Side-chain changes in a nanobody against a Streptomyces 4'-phosphopantetheinyl transferase family protein

Target sequence: MHFSVSRSADLCLLAFARAAVGVDVERWAAPEVVADVGESLHPLERAALDACPPVRRPAAFARVWTRKEAYLKGLGTGLGRAPHLDHLGISTYGARPVPGWAVSDVAAGVGYAAAVVVAERH

Starting nanobody (VHH) sequence: QVQLQESGGGLVQPGGSLRLSCAASGTIVSEHLMGWYRQAPGKERELVASIYSWGYLSYAESVEGRFTISRDNVKNTLYLQMNSLKPEDTAMYYCRDLSTSSWGQGTQVTVSS

Modelled complex:
Amino acid sequence: MHFSVSRSADLCLLAFARAAVGVDVERWAAPEVVADVGESLHPLERAALDACPPVRRPAAFARVWTRKEAYLKGLGTGLGRAPHLDHLGISTYGARPVPGWAVSDVAAGVGYAAAVVVAERH
Amino acid sequence: QVQLQESGGGLVQPGGSLRLSCAASGTIVSEHLMGWYRQAPGKERELVASIYSWGYLSYAESVEGRFTISRDNVKNTLYLQMNSLKPEDTAMYYCRDLSTSSWGQGTQVTVSS
């Protein structure tokens, strides 16, 4: 049994799975945090975020960031993998496919984004 | 409530070293993106180092190779080791939880002959 936990403001998410799992929940960040941290995203994620209208950019950032945090937490401890190496995308229709992992957005309410990532067993 | 308390600042000669600490409560340092910002007189705050929840480290070009961010998850404390300090590093240094946008109060670092 594997588990992952994430806390943001008033929310705490806990995920359990029979395979490696990561979960993340984030409040929408201040614009300067989006700018500072957005520079660490995959180049195509950065480009998509920059093309997004400013009013929608905090939500789009939170969406890709929670996917990426959940994924990198699910990969395991101690690797220190750079967030620009993986392209998970900002689309509201779902994350881009990541080989070996199922990436799902989780509804967390207005002003939050959340994601869960589970290793695929075969 | 998130609370961040910096310490370890002071006056140091060029080439010297300091270690800043940021004791955190109301947040878990290992679960969030944590960073150190600095603000020199008359300038905007700038992000100089960050540590991601999964362990990835990122540095501003101006401090790479000289500064090291780290954390102690048992003490719930963030650190910034600053080596080979230069007068240009003189600034107020702030701990920040970037996931919650929470700021510490700051600690002054002054590098002068």
């Amino acid at each position: 049994m594997h588990f992952s936990v994430s806390r943001s403001a008033d929310l705490c998410l806990l995920a359990f799975a029979r395979a490696a799992v990561g979960v993340d929940v984030e409040r929408w960040a201040a614009p300067e945090v989006v700018a500072d941290v957005g520079e660490s995203l995959h180049p195509l994620e950065r480009a998509a975020l920059d093309a997004c209208p400013p009013v929608r950019r905090p939500a789009a950032f939170a969406r890709v960031w929670t996917r990426k945090e959940a994924y990198l937490k699910g990969l395991g401890t101690g690797l220190g993998r750079a967030p620009h190496l993986d392209h998970l995308g900002i689309s509201t229709y779902g994350a881009r496919p990541v080989p070996g992992w199922a990436v799902s957005d989780v509804a967390a309410g207005v002003g939050y984004a959340a994601a869960v990532v589970v290793a695929e067993r075969h | 409530q998130v609370q961040l308390q910096e310490s370890g600042g002071g006056l140091v000669q060029p080439g010297g070293s300091l270690r800043l600490s940021c004791a955190a409560s109301g947040t878990i340092v290992s679960e969030h993106l944590m960073g150190w910002y600095r603000q020199a007189p008359g300038k905007e705050r700038e992000l100089v180092a960050s540590i991601y929840s999964w362990g990835y480290l990122s540095y501003a070009e101006s401090v790479e190779g000289r500064f090291t961010i780290s954390r102690d998850n048992v003490k719930n404390t963030l650190y910034l080791q600053m080596n080979s300090l230069k007068p240009e590093d003189t600034a107020m240094y702030y701990c920040r939880d970037l996931s919650t946008s929470s700021w510490g109060q700051g600690t002054q670092v002054t590098v002068s002959s």

The site on the transferase included a helical stretch with Glu32, Val33, Asp36, Val37 and Ser40, and another with Trp65, Glu69, Leu72 and Lys73. Strand residues Arg7, Glu26 and Arg27, loop residues Ala29 and Ala30, and the segment from Gly80 to Pro83 completed it. Both chains are numbered sequentially, without an antibody numbering scheme. All structures and binding outcomes here were computed rather than measured. Each design made one change to the incumbent, the best design up to that point.

The first design made Leu33→Lys in CDR1, where the leucine lay against target Val37. The change was predicted to improve binding and was carried forward. The lysine still touched Val37, reached target Trp65 and formed a salt bridge with target Glu26, while binder Tyr52 lost its hydrogen bond to target Ser40. Lysine probably suited this spot because its hydrocarbon stem could cover nonpolar surface while its amine met the acid.

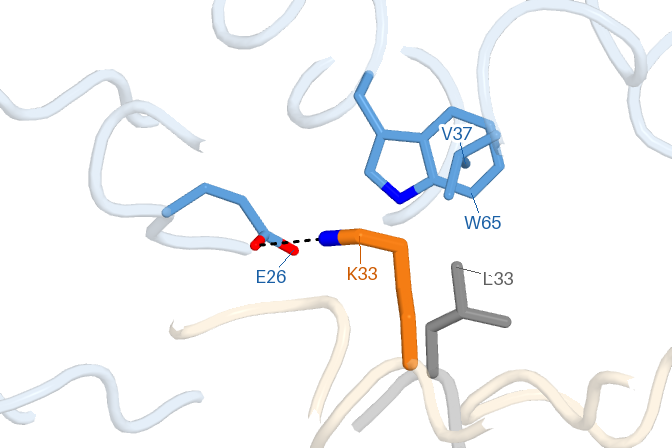
Leu33→Lys, with the old side chain in gray, the new one in orange, and target Glu26, Val37 and Trp65 in blue. Each close-up shows one of several predicted models, with close polar atoms joined by dashes; the description keeps to bonds found in a majority of the models.

Tyr52→Trp enlarged a CDR2 ring that rested on target Val37 and Trp65. It greatly weakened predicted binding to the target. The tryptophan touched target Val37, Ser40 and Pro83 but not Trp65. Binder Trp54 also lost contact with Trp65, and binder Lys33 lost its salt bridge, suggesting that the larger ring disturbed its neighbors.

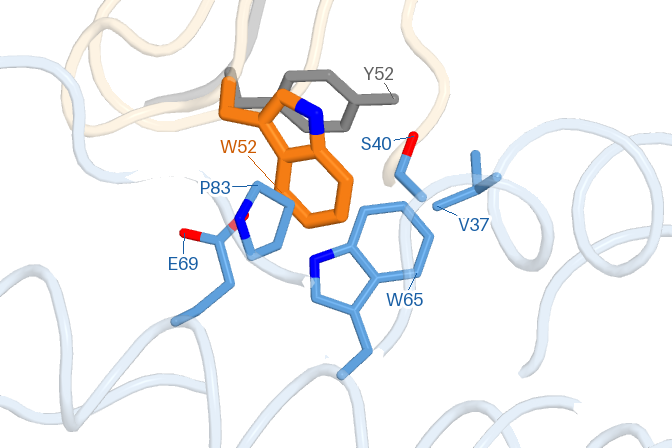
Tyr52→Trp with target Val37, Ser40, Trp65 and Pro83.

Tyr56→Trp enlarged another CDR2 ring, which lay on target Gly80, Ala82 and Pro83. The computed verdict on binding was favorable, and this design became the incumbent. The tryptophan kept those contacts and added target Ser40 and Arg81, although binder Tyr52 no longer touched target Val37. The broader indole probably covered this surface more fully.

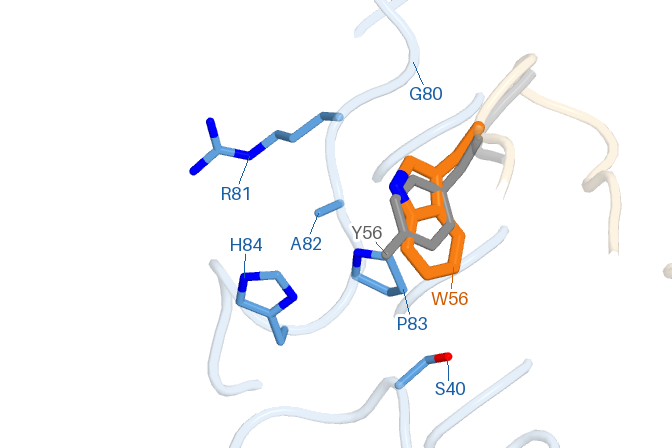
Tyr56→Trp with target Ser40 and Gly80 through His84.

Ser101→Lys replaced a CDR3 serine that hydrogen-bonded to the backbone of target Ala30. The variant was predicted to engage the target far less strongly than the incumbent did. It could not be placed reliably on the target, so no new contacts could be assigned. A long, charged side chain may have been unable to replace the close approach of the hydroxyl.

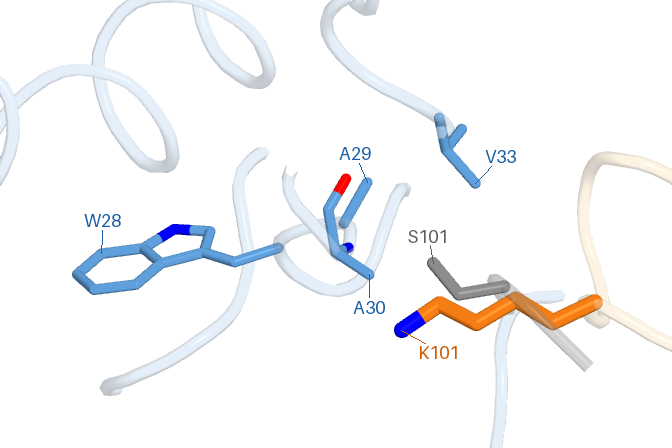
Ser101→Lys with target Trp28, Ala29, Ala30 and Val33.

Leu98→Tyr altered a CDR3 residue seated on target Val33 and Val37. The modelled binding outlook was strongly negative. The tyrosine kept only Val37. Binder Lys33 lost target Glu26 and Trp65, and binder Tyr37 lost its hydrogen bond to target Asp36, which now paired with binder Arg96. The long, flat ring apparently fitted the valines poorly and unsettled nearby contacts.

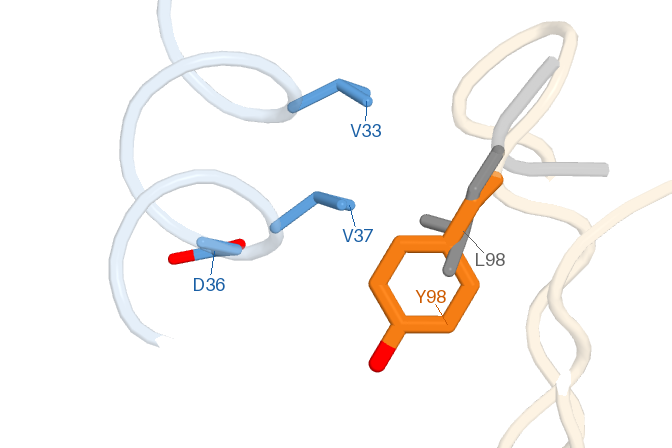
Leu98→Tyr with target Val33, Asp36 and Val37.

Trp54→His shrank a CDR2 residue that contacted target Trp65, Glu69, Leu72, Gly80 and Pro83 and hydrogen-bonded to the backbone of Arg81. Swapped into the incumbent, it severely impaired predicted binding. The histidine kept the backbone bond and gained a hydrogen bond to Glu69, but no longer reached Trp65 or Pro83. The added polar contact seemed a poor exchange for the indole's nonpolar reach.

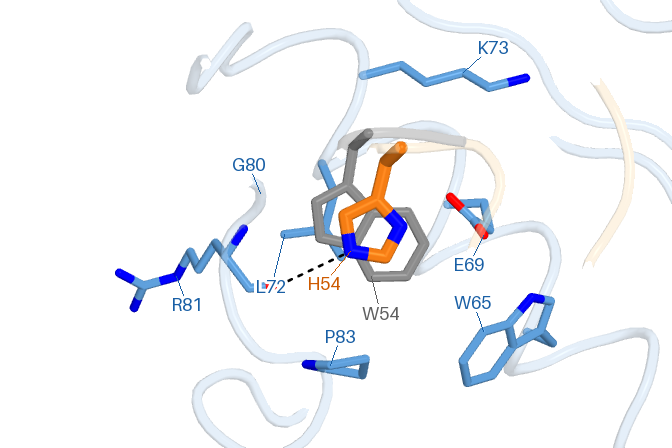
Trp54→His with target Trp65, Glu69, Leu72, Gly80, Arg81 and Pro83.

Lys33→Phe replaced the lysine that paired with target Glu26 and leaned on target Trp65. The change was predicted to weaken binding greatly. The phenylalanine touched target Val37 and Trp65 but could form no salt bridge, and binder Trp56 lost contact with target Ser40. Since leucine and phenylalanine both fell short of lysine, the positive charge was the likely advantage.

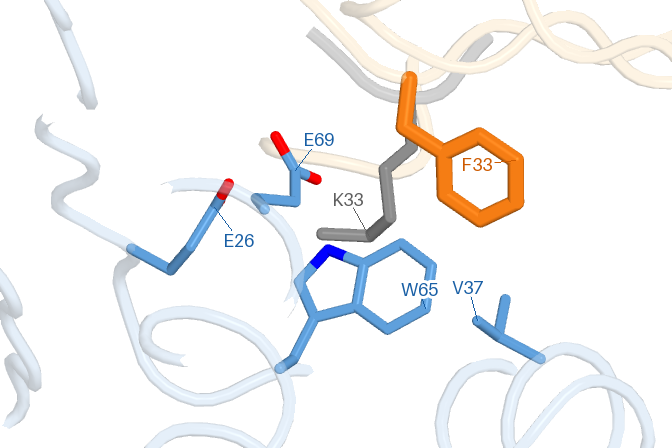
Lys33→Phe with target Glu26, Val37, Trp65 and Glu69.

Ser53→Arg lengthened a CDR2 residue that hydrogen-bonded to target Glu69. It weakened computed binding to the target. The arginine formed salt bridges with target Asp24, Glu26 and Glu69, but also came close to target Lys73. Repulsion from that lysine, or the cost of burying a large charged group, may have outweighed the new pairings.

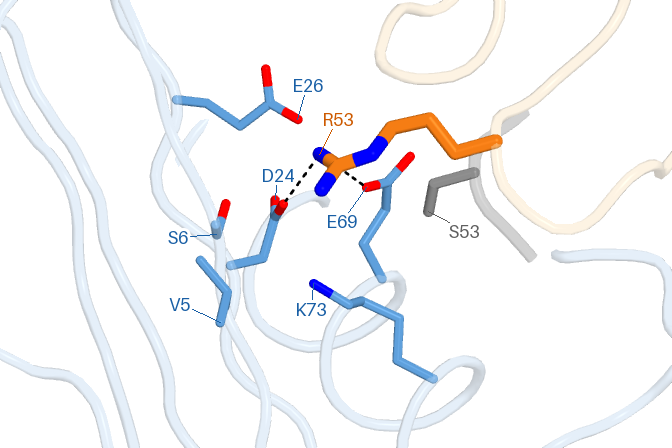
Ser53→Arg with target Asp24, Glu26, Glu69 and Lys73.

Ser99→Thr added a methyl group to a CDR3 residue that only grazed target Glu26 and Arg27. The predicted verdict on binding was about neutral, and the incumbent kept its serine. The threonine brushed the same residues and target Ser8, and was probably too similar in size and polarity to matter.

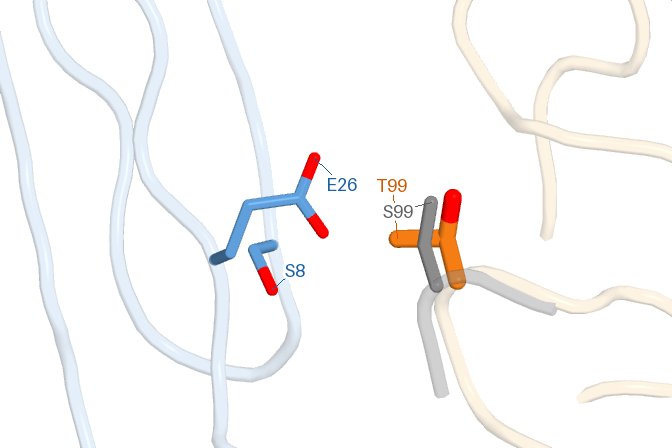
Ser99→Thr with target Ser8 and Glu26.

Tyr52→Ile put a branched aliphatic side chain in place of the ring that rested on target Trp65. In the model, this variant engaged the target far less strongly than the incumbent did. The isoleucine kept Trp65 and added target Pro83, so the contacts did not explain the loss. Together with the tryptophan result, it suggested a preference for the particular shape or hydroxyl of tyrosine.

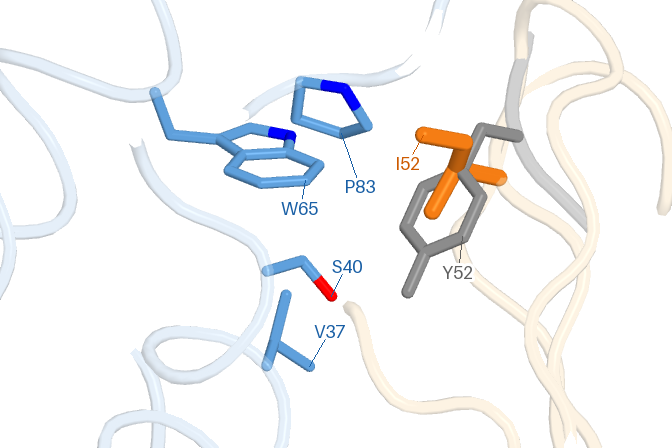
Tyr52→Ile with target Val37, Ser40, Trp65 and Pro83.

Trp56→His reduced the ring that spanned target Ser40 and Gly80 through Pro83. The computed binding outlook was strongly negative. The histidine still lay along that segment and hydrogen-bonded to the Gly80 backbone, but gave up Ser40, which binder Tyr52 took over. With tryptophan ahead of both tyrosine and histidine, ring area seemed to count most here.

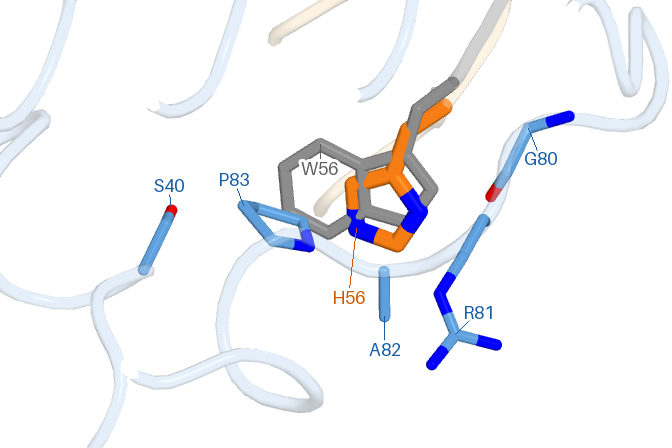
Trp56→His with target Ser40 and Gly80 through Pro83.

Leu98→Ile moved the branch point of the side chain lying on target Val33 and Val37. Introduced into the incumbent, it sharply impaired predicted binding. The isoleucine only skimmed the valines and target Asp36. As with tyrosine here, binder Lys33 lost its partners and binder Tyr37 lost its hydrogen bond. Because these isomers are similarly hydrophobic, shape was the likely cause.

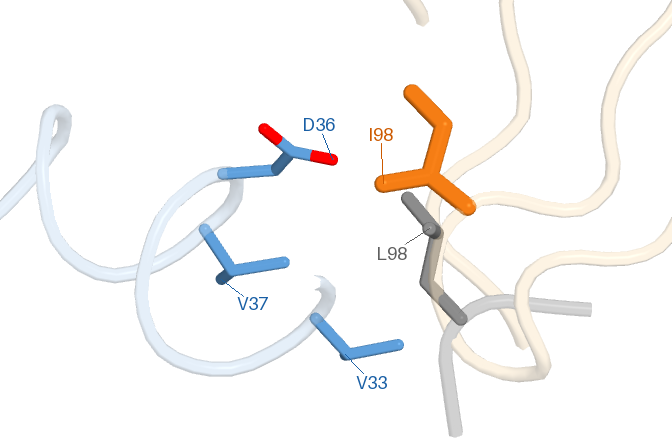
Leu98→Ile with target Val33, Asp36 and Val37.

Ser99→Tyr placed a large ring where serine had scarcely met target Glu26 and Arg27. The change was predicted to weaken binding substantially. The tyrosine lay against target Glu26, Ala29, Phe61 and Trp65 and hydrogen-bonded to the Arg27 backbone. However, binder Lys33 lost its salt bridge, and binder Tyr37 and Trp56 each lost some packing. The ring probably gained its contacts at the expense of more valuable ones.

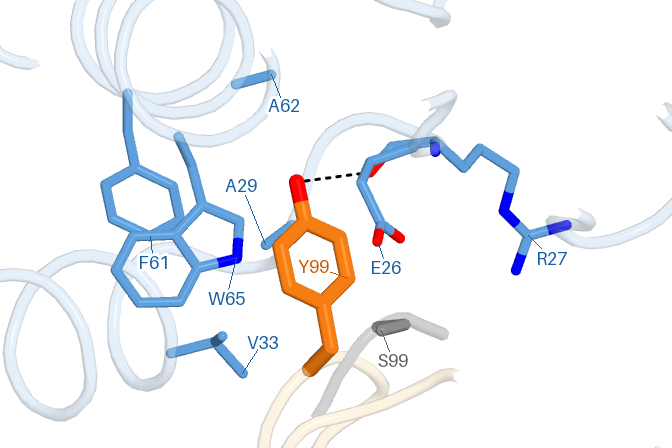
Ser99→Tyr with target Glu26, Arg27, Ala29, Phe61 and Trp65.

Ser99→Glu put an acid at the same lightly engaged position. It greatly weakened modelled binding to the target. The glutamate hydrogen-bonded to target Trp65 but sat near target Glu26 and Glu69. Binder Lys33 left Glu26 and Trp65 for target Ser40, and binder Tyr37 lost its hydrogen bond. Repulsion among the acids probably added to the cost of a larger side chain.

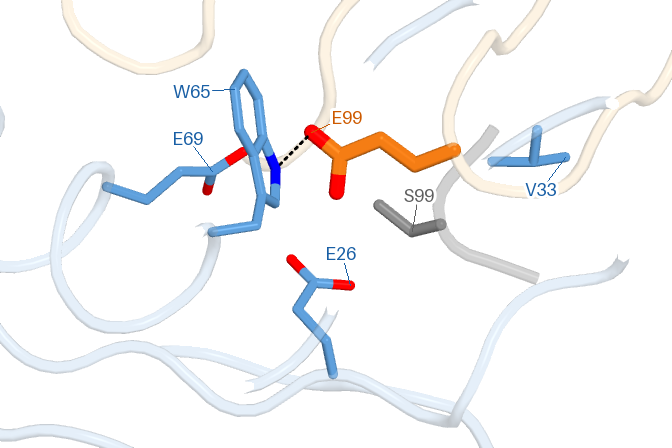
Ser99→Glu with target Glu26, Val33, Trp65 and Glu69.

Trp54→Glu substituted an acid for the indole lying between target Trp65, Glu69 and Leu72 and the target's Gly80 to Pro83 segment. The computed verdict on binding was strongly unfavorable. The nanobody shifted on the target, and the glutamate touched target Lys73 and made a backbone hydrogen bond to Glu69. Binder Trp56 traded target Ser40 and Gly80 for Lys68 and Glu69. As with histidine, losing the large nonpolar ring was the likely cause.

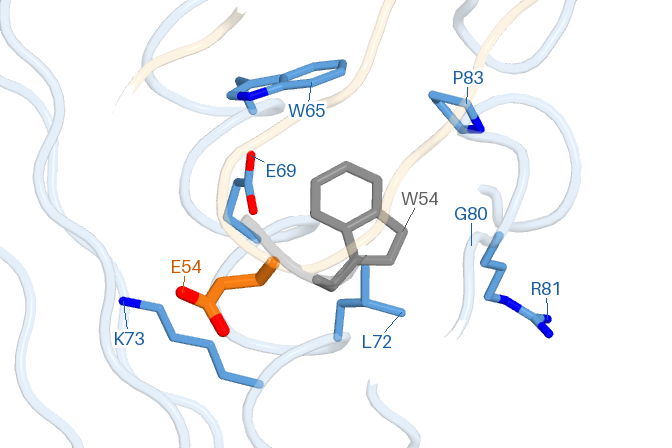
Trp54→Glu with target Trp65, Glu69, Leu72, Lys73, Gly80 and Pro83.

Leu98→Glu introduced a charge where leucine covered target Val33 and Val37. The variant was predicted to engage the target far less strongly than the incumbent did. No dependable arrangement of the complex emerged. A carboxylate would plausibly be ill suited to these valines, particularly with target Asp36 nearby.

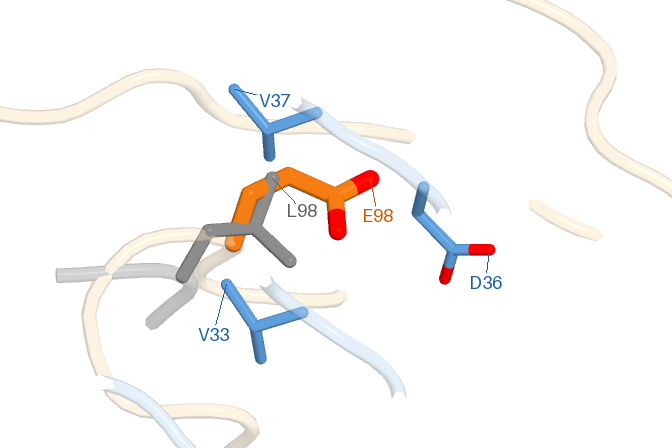
Leu98→Glu with target Val33, Asp36 and Val37.

The best design overall carried Leu33→Lys and Tyr56→Trp. It was predicted to bind far better than the starting nanobody, and its interface was modelled with confidence.

Final sequence: QVQLQESGGGLVQPGGSLRLSCAASGTIVSEHKMGWYRQAPGKERELVASIYSWGWLSYAESVEGRFTISRDNVKNTLYLQMNSLKPEDTAMYYCRDLSTSSWGQGTQVTVSS

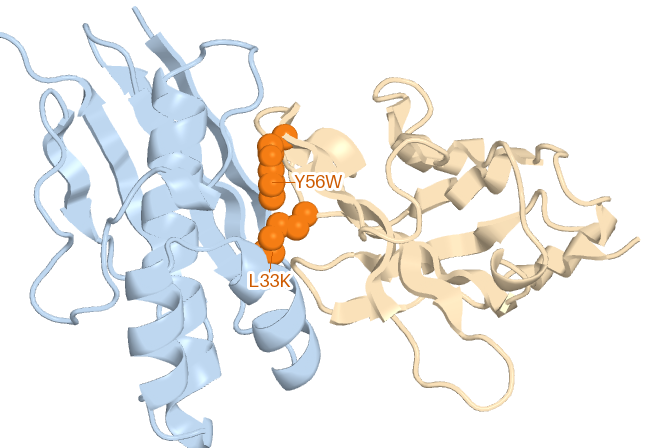
The final complex, with the target in pale blue, the nanobody in pale orange, and binder Lys33 and Trp56 as orange spheres.

The predictions favored a binder with broad indole rings at positions 54 and 56, covering the target's Gly80 to Pro83 segment and the adjoining helical surface. They also favored lysine at 33 to pair with target Glu26, tyrosine at 52 against target Trp65, and leucine at 98 on target Val33 and Val37. Small hydroxyl side chains did best among those tried at binder positions 53, 99 and 101. Binder Ile28 and Glu31 on target Arg7, binder Tyr37 and Leu47 on target Asp36, and binder Arg96 on target Glu32 and Val33 completed the interface, but were not varied.

The predictions disfavored a smaller side chain at binder position 54 or 56, an altered shape at 52 or 98, a long or bulky residue at 53, 99 or 101, and glutamate at 54, 98 or 99. Added contacts alone were a poor guide: every design that broke the salt bridge between binder Lys33 and target Glu26 was predicted to bind far more weakly, whatever it gained elsewhere.